The target is an exosome protein from Candidatus Verstraetearchaeota: MISSLSLSTITHATEDPEKVKAALLNLLPKDLRTSITINQTSAKGHHGNPIILLNFEISDPESAKEVFSHILRSLPHTELSQIHDQLNLFYDGKSALFLRIDKQSAYLGSLRLSPSDDVIKLRVNFTRGDPSSISRFISSHLS

The starting design is a minibinder of 78 residues: SIEIEVLVIQKGKDDVRQVFTVWIDGEKFVFTFRLNEKEMKKFKKRLKKFFKEHGYKLKIDIKLDGNIVNITLEIEPQ

Co-folded model of the target and the binder:
Amino acid sequence: MISSLSLSTITHATEDPEKVKAALLNLLPKDLRTSITINQTSAKGHHGNPIILLNFEISDPESAKEVFSHILRSLPHTELSQIHDQLNLFYDGKSALFLRIDKQSAYLGSLRLSPSDDVIKLRVNFTRGDPSSISRFISSHLS
Amino acid sequence: SIEIEVLVIQKGKDDVRQVFTVWIDGEKFVFTFRLNEKEMKKFKKRLKKFFKEHGYKLKIDIKLDGNIVNITLEIEPQ
């Protein structure tokens, strides 16, 4: 089923790093926010401002499932329904589901899907990606 | 050409791995270490040596601050 989960985002030069970190942490259940290790990498290139990458992967299936469920419960019902009804737009058909979460909204405590470039990227990996099982897992979070 | 990807993986409560994936002219190299002070020190030396052998100078700092691993890196041709 779920084997691992990863989250990543970029802190732009014009952004407050603490606010971007807070936005990322809002995707986690509160009990995991202090126990999950986050990578913050600053790479200096020849010609540009440093890029600050925030990311981590959870390869413990139970914790990965807990995080994914938290995110699904935090999305508006209409967006969760969209993921369920149009699964082929989010699931690659093999092993991974991808969501793009609005970074500004996440900072404010609201999780929203976003088509923009300024996002937190979620990847959920599955051991055996069966669309029916994935659809049932997602629909179990609809009420 | 050179590319580098940095990721931290939480495998369990006490098992956190730092992963560096490096591509040099399309050839992939993967470096993994457990995230603790002893392993970080050994890893930095090993990575600097690897880059030097491939014609690059690596400037890297790795610091733990609570649950955050802070990495600063810069790669220059030599």

The site runs from a helical turn at target Arg33 to Ser35, through a loop at Ile36 and Thr37, into a strand spanning Ile38 to Lys44. It also takes in the target strand from Asn55 to Ile58 and the loop after it. Binder strand 5 pairs with the former strand through backbone hydrogen bonds, and binder strand 1 with the latter. All structures and binding effects here are computed, so experiments might show something different.

Binder Leu7, on strand 1, rests against target Asn55, Phe56 and Glu57. What does the substitution L7M do?

Prediction: The variant is superior by the score and becomes the running best. Met7 meets the same target residues, while binder Val69 loses contact with target Asn39. The flexible methionine may fit this surface more closely, though the contacts alone do not explain the gain.

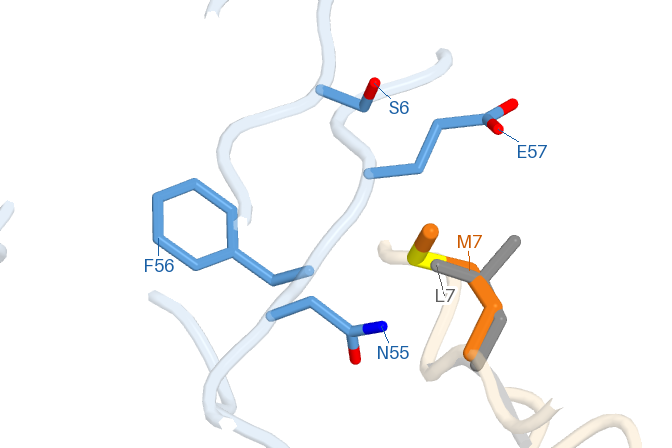
L7M is shown with the old side chain in gray, the new one in orange, and target Ser6, Asn55, Phe56 and Glu57 in blue. The close-ups each come from a single predicted structure, whose polar contacts are dashed; the discussion ignores those that don't recur across predictions.

Binder Lys11 only grazes target Ser59 and Asp60. How does K11T fare?

Prediction: It is computed to be unfavorable, and Lys11 stays. Thr11 is similarly peripheral, and binder Asn67 stops resting on target Thr34. Removing a positive charge near Asp60 might cost some electrostatic attraction.

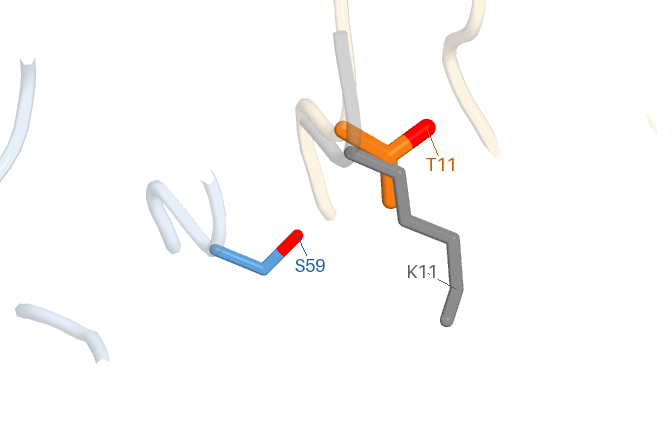
K11T is drawn beside target Ser59.

On strand 5, binder Ile71 forms backbone hydrogen bonds with target Gln40 and Ser42 and leans on Thr41. What follows from I71M?

Prediction: Binding is predicted to weaken greatly, so Ile71 is kept. Met71 retains those contacts, but binder Val6 comes away from target Thr41, and binder Asn67 from target Thr34. A longer, unbranched side chain may disturb how the binder sits across the site.

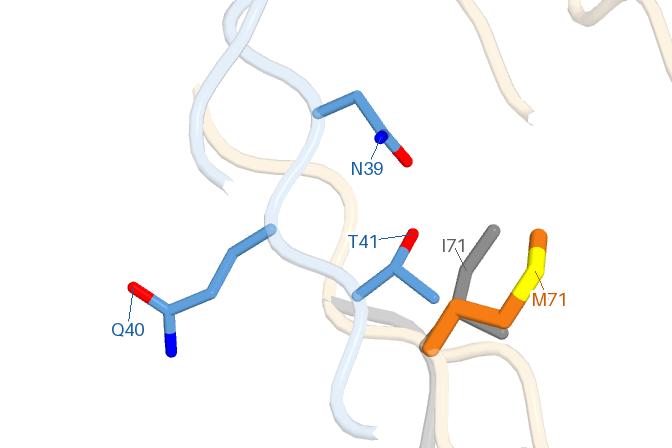
I71M appears with target Asn39, Gln40 and Thr41.

Binder Asn67, in a loop, hydrogen-bonds to the backbone of target Arg33 and Ile36, touches Thr34 and pairs backbone to backbone with Ile38. What is the effect of N67E?

Prediction: This variant is far inferior by the score and is discarded. Glu67 keeps the Thr34 and Ile38 contacts but loses the bonds to Arg33 and Ile36, while binder Val69 regains target Asn39. A likely reason is that an asparagine amide can donate hydrogen bonds to backbone carbonyls, whereas a carboxylate cannot.

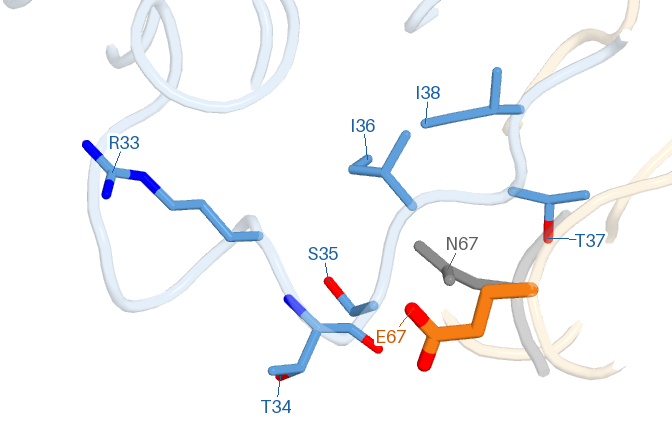
N67E is shown with the target stretch from Arg33 to Ile38.

On strand 2, binder Gln18 hydrogen-bonds to target Asn39. How does Q18K compare with the running best?

Prediction: It is predicted to be severely damaging, and Gln18 remains. Lys18 still bonds to Asn39, and the backbone of binder Val6 now does too, but binder Val8 loses its hold on target Ile38 and Phe56. The long, charged lysine perhaps unsettles that nonpolar packing.

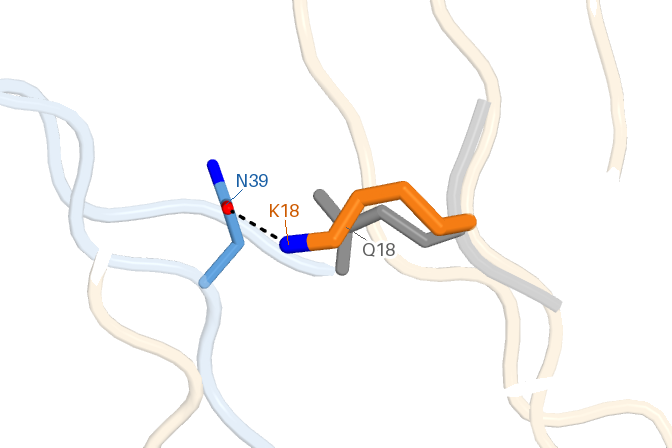
Q18K is drawn with target Asn39.

Binder Met7 lies across target Asn55, Phe56 and Glu57. What happens with M7Y?

Prediction: The substitution is predicted to impair binding, so Met7 stays. Tyr7 only brushes target Asn39, Asn55 and Glu57. Its rigid ring probably cannot settle onto a surface that both leucine and methionine reach.

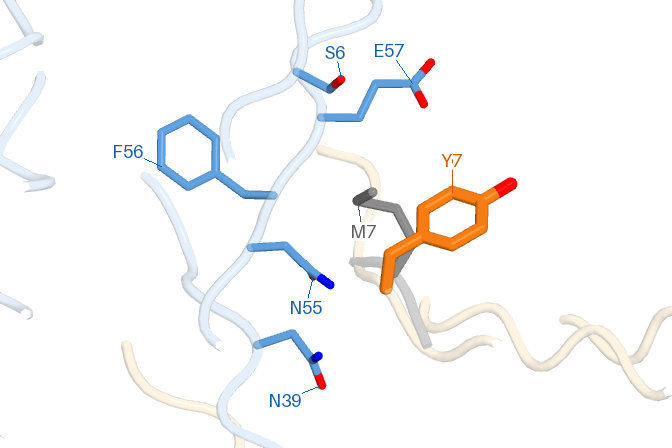
M7Y appears among target Ser6, Asn39, Asn55, Phe56 and Glu57.

On strand 1, binder Gln10 touches target Ile36 and hydrogen-bonds to the backbone of Thr37, while its own backbone bonds to Glu57 and Ser59. What does Q10N do?

Prediction: Q10N is predicted to strengthen binding and joins L7M in the running best. Asn10 preserves those contacts, adds packing against target Thr37 and gains a side-chain hydrogen bond to the Glu57 backbone. Being a methylene shorter seems to place the amide where it can bridge both target segments.

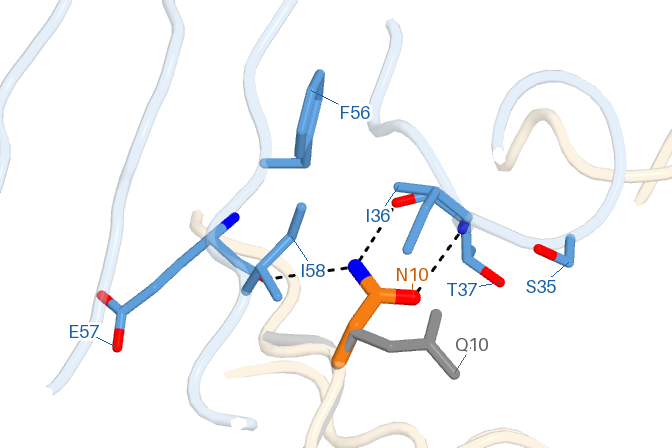
Q10N is shown with target Ser35 to Thr37 and Phe56 to Ile58.

Binder Thr72, on strand 5, sits against target Lys44. What comes of placing an acid there with T72E?

Prediction: The variant is about level by the score, and Thr72 is retained. Glu72 makes only glancing contact with target Ser42 and Lys44. No salt bridge appears, which suggests that a nearby opposite charge is not enough by itself.

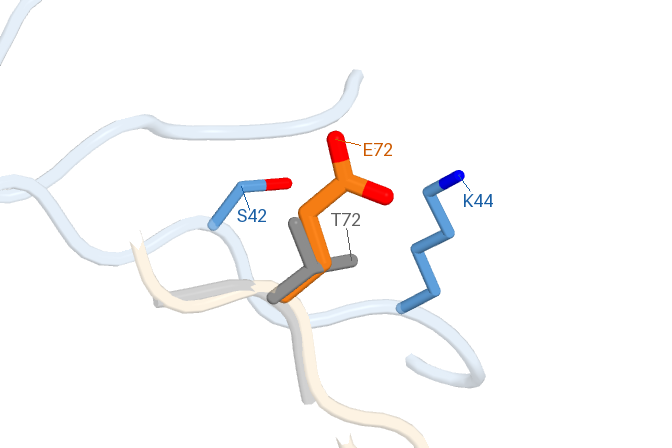
T72E is drawn near target Ser42 and Lys44.

The side chain of binder Asn10 contacts target Ile36 and Thr37 and links the backbones of Thr37 and Glu57. How does N10L fare?

Prediction: It is computed to be highly unfavorable, so Asn10 stays. Leu10 keeps the main-chain bonds and extends its packing to target Phe56 and Ile58, but the side-chain hydrogen bonds vanish. Binder Asn67 also loses its bonds to target Arg33 and Ile36. Extra nonpolar contact apparently cannot replace an amide that satisfies the target's backbone groups.

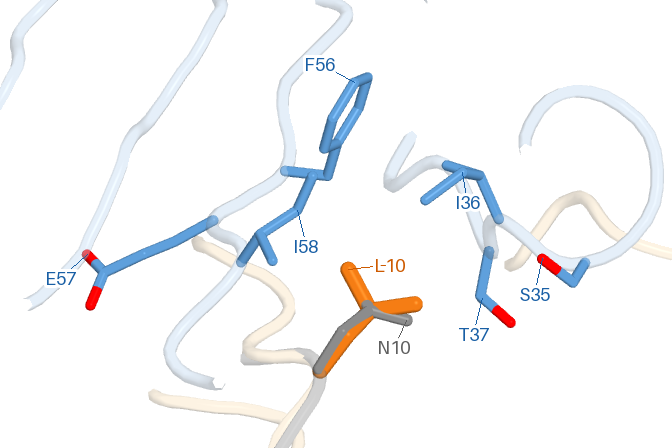
N10L appears with target Ser35 to Thr37 and Phe56 to Ile58.

Binder Leu35, in a loop, just reaches target Thr37. What is the effect of L35F?

Prediction: The change is predicted to be tolerated without benefit, and it is not adopted. Phe35 has no consistent contact with the target, so this position probably contributes little to the interface.

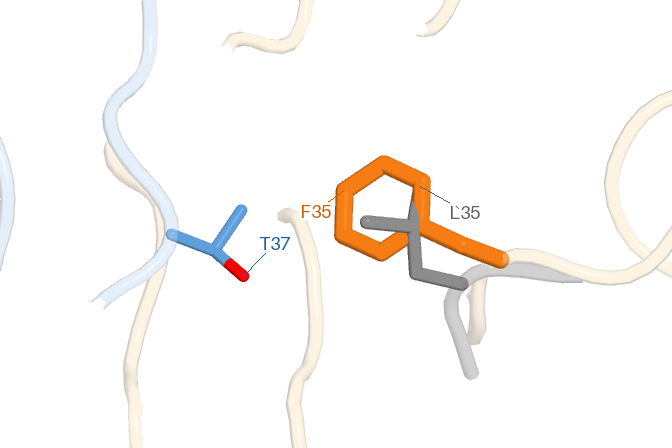
L35F is shown with target Thr37.

Binder Ile71 pairs with target Gln40 and Ser42 and rests on Thr41. What does its isomer do in I71L?

Prediction: Predicted binding is essentially unchanged, and Ile71 remains. Leu71 makes the same contacts. Binder Val6 now touches target Asn39, and binder Ile75 pairs with the backbone of target Lys44, to no net advantage. Leucine may be accepted because, unlike methionine, it is compact and branched.

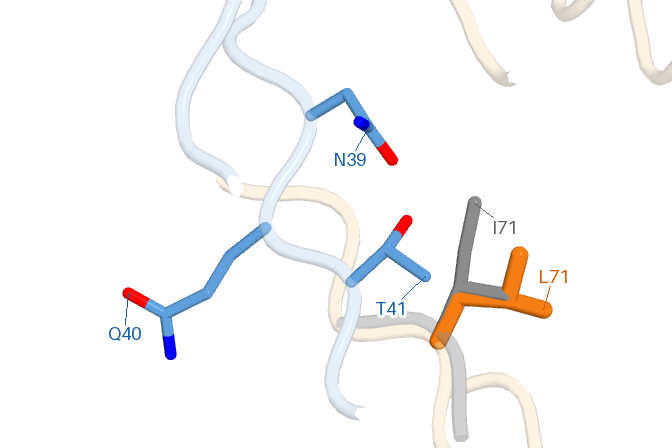
I71L is drawn beside target Asn39, Gln40 and Thr41.

Binder Gln18 offers its amide to target Asn39 in a hydrogen bond. What follows from Q18L?

Prediction: This substitution is computed to be roughly neutral, leaving the running best as it is. Leu18 makes no lasting target contact, while binder Val6 gains a backbone bond to Asn39 and binder Leu73 meets target Thr41. The Gln18 bond thus seems dispensable or replaceable, and the penalty for lysine more plausibly reflects its charge or reach.

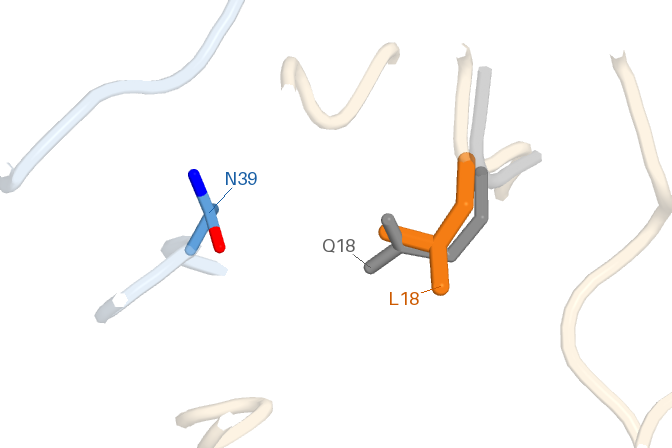
Q18L appears with target Asn39.

Binder Val8, on strand 1, nestles among target Thr37, Ile38, Asn39 and Phe56 and pairs with the backbone of Glu57. How does V8H compare?

Prediction: V8H is predicted to impair binding sharply and is dropped. His8 keeps the backbone pairing but packs only against Asn39. Binder Asn10 loses its packing on target Thr37, binder Gln18 its bond to Asn39, and binder Ile68 its contact with Ile38. New contacts from binder Val6 and Leu73 do not compensate. The larger, polar ring probably cannot fit the space that valine fills.

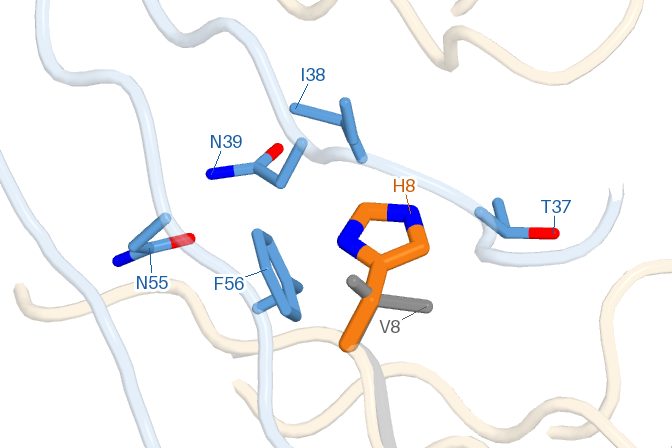
V8H is shown among target Thr37, Ile38, Asn39, Asn55 and Phe56.

Binder Ile68, on strand 5, lies against target Ile38. What happens with I68T?

Prediction: The score hardly separates this variant from the running best, which keeps Ile68. Thr68 hydrogen-bonds to target Lys21 instead. Binder Asn67 shifts its bonding from the backbone of target Arg33 and Ile36 to that of Thr34, and binder Leu73 touches target Thr41. The gains and losses may simply cancel.

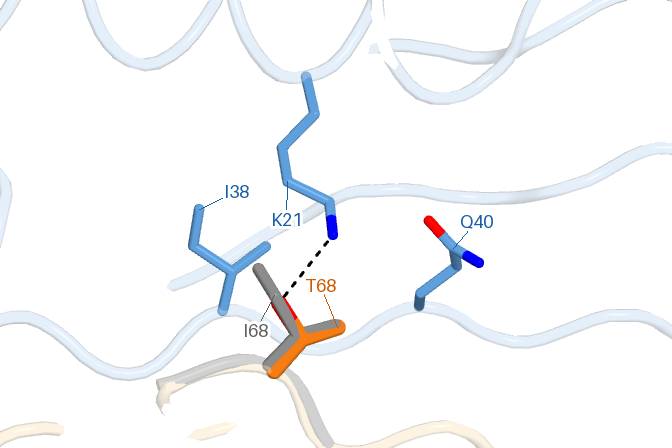
I68T is drawn with target Lys21, Ile38 and Gln40.

Binder Ile71 contacts target Thr41 between its backbone bonds to Gln40 and Ser42. What does the smaller side chain of I71V do?

Prediction: Valine is predicted to be tolerated, with no gain to carry forward. Val71 holds the same contacts, and binder Val6 adds a backbone bond to target Asn39. With isoleucine, leucine and valine all comparable, branching may matter more here than exact size.

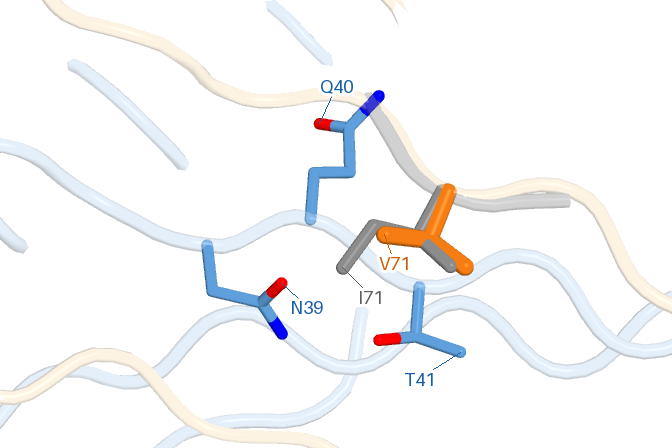
I71V appears next to target Asn39, Gln40 and Thr41.

Further along strand 5, binder Leu73 pairs with the backbone of target Ser42 and Lys44. What is the effect of L73A?

Prediction: The variant is inferior by the score, and Leu73 stays. Ala73 loses that pairing and merely skims Ser42. Although the bonds belong to the backbone, the larger side chain probably helps hold the strand in position to make them.

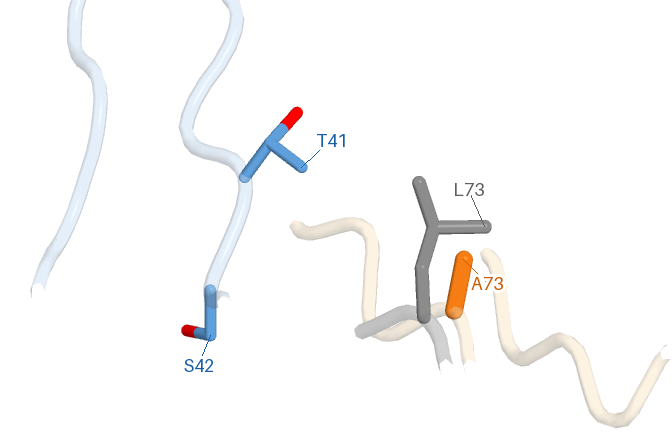
L73A is shown with target Thr41 and Ser42.

The best design overall carries L7M and Q10N. It is far superior to the start by the score, and its interface is modelled with confidence. Its sequence is: SIEIEVMVINKGKDDVRQVFTVWIDGEKFVFTFRLNEKEMKKFKKRLKKFFKEHGYKLKIDIKLDGNIVNITLEIEPQ

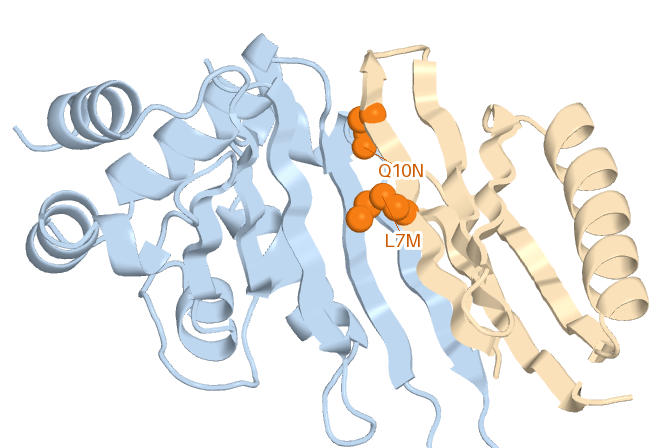
The whole final complex has the target in pale blue and the binder in pale orange, with the L7M and Q10N side chains as orange spheres.

Against this target, the predictions favor a binder that pairs with both target strands, using binder positions 6, 8 and 10 along target Asn55 to Ser59, and positions 67, 69, 71 and 73 along target Ile38 to Lys44. Aliphatic side chains appear to support that pairing: a flexible methionine at 7, a small valine at 8, a branched residue at 71 and leucine at 73. Where the target offers backbone groups, around Arg33 to Thr37 and at Glu57, the predictions favor short amides, with asparagine at binder positions 10 and 67.

They disfavor the rings of tyrosine at 7 and histidine at 8, leucine at 10, glutamate at 67, methionine at 71 and alanine at 73. Lysine is preferred to threonine at 11 but is predicted to be very damaging at 18, where glutamine and leucine both serve. Binder positions 35, 68 and 72 look more permissive, though each was tested with only one substitution.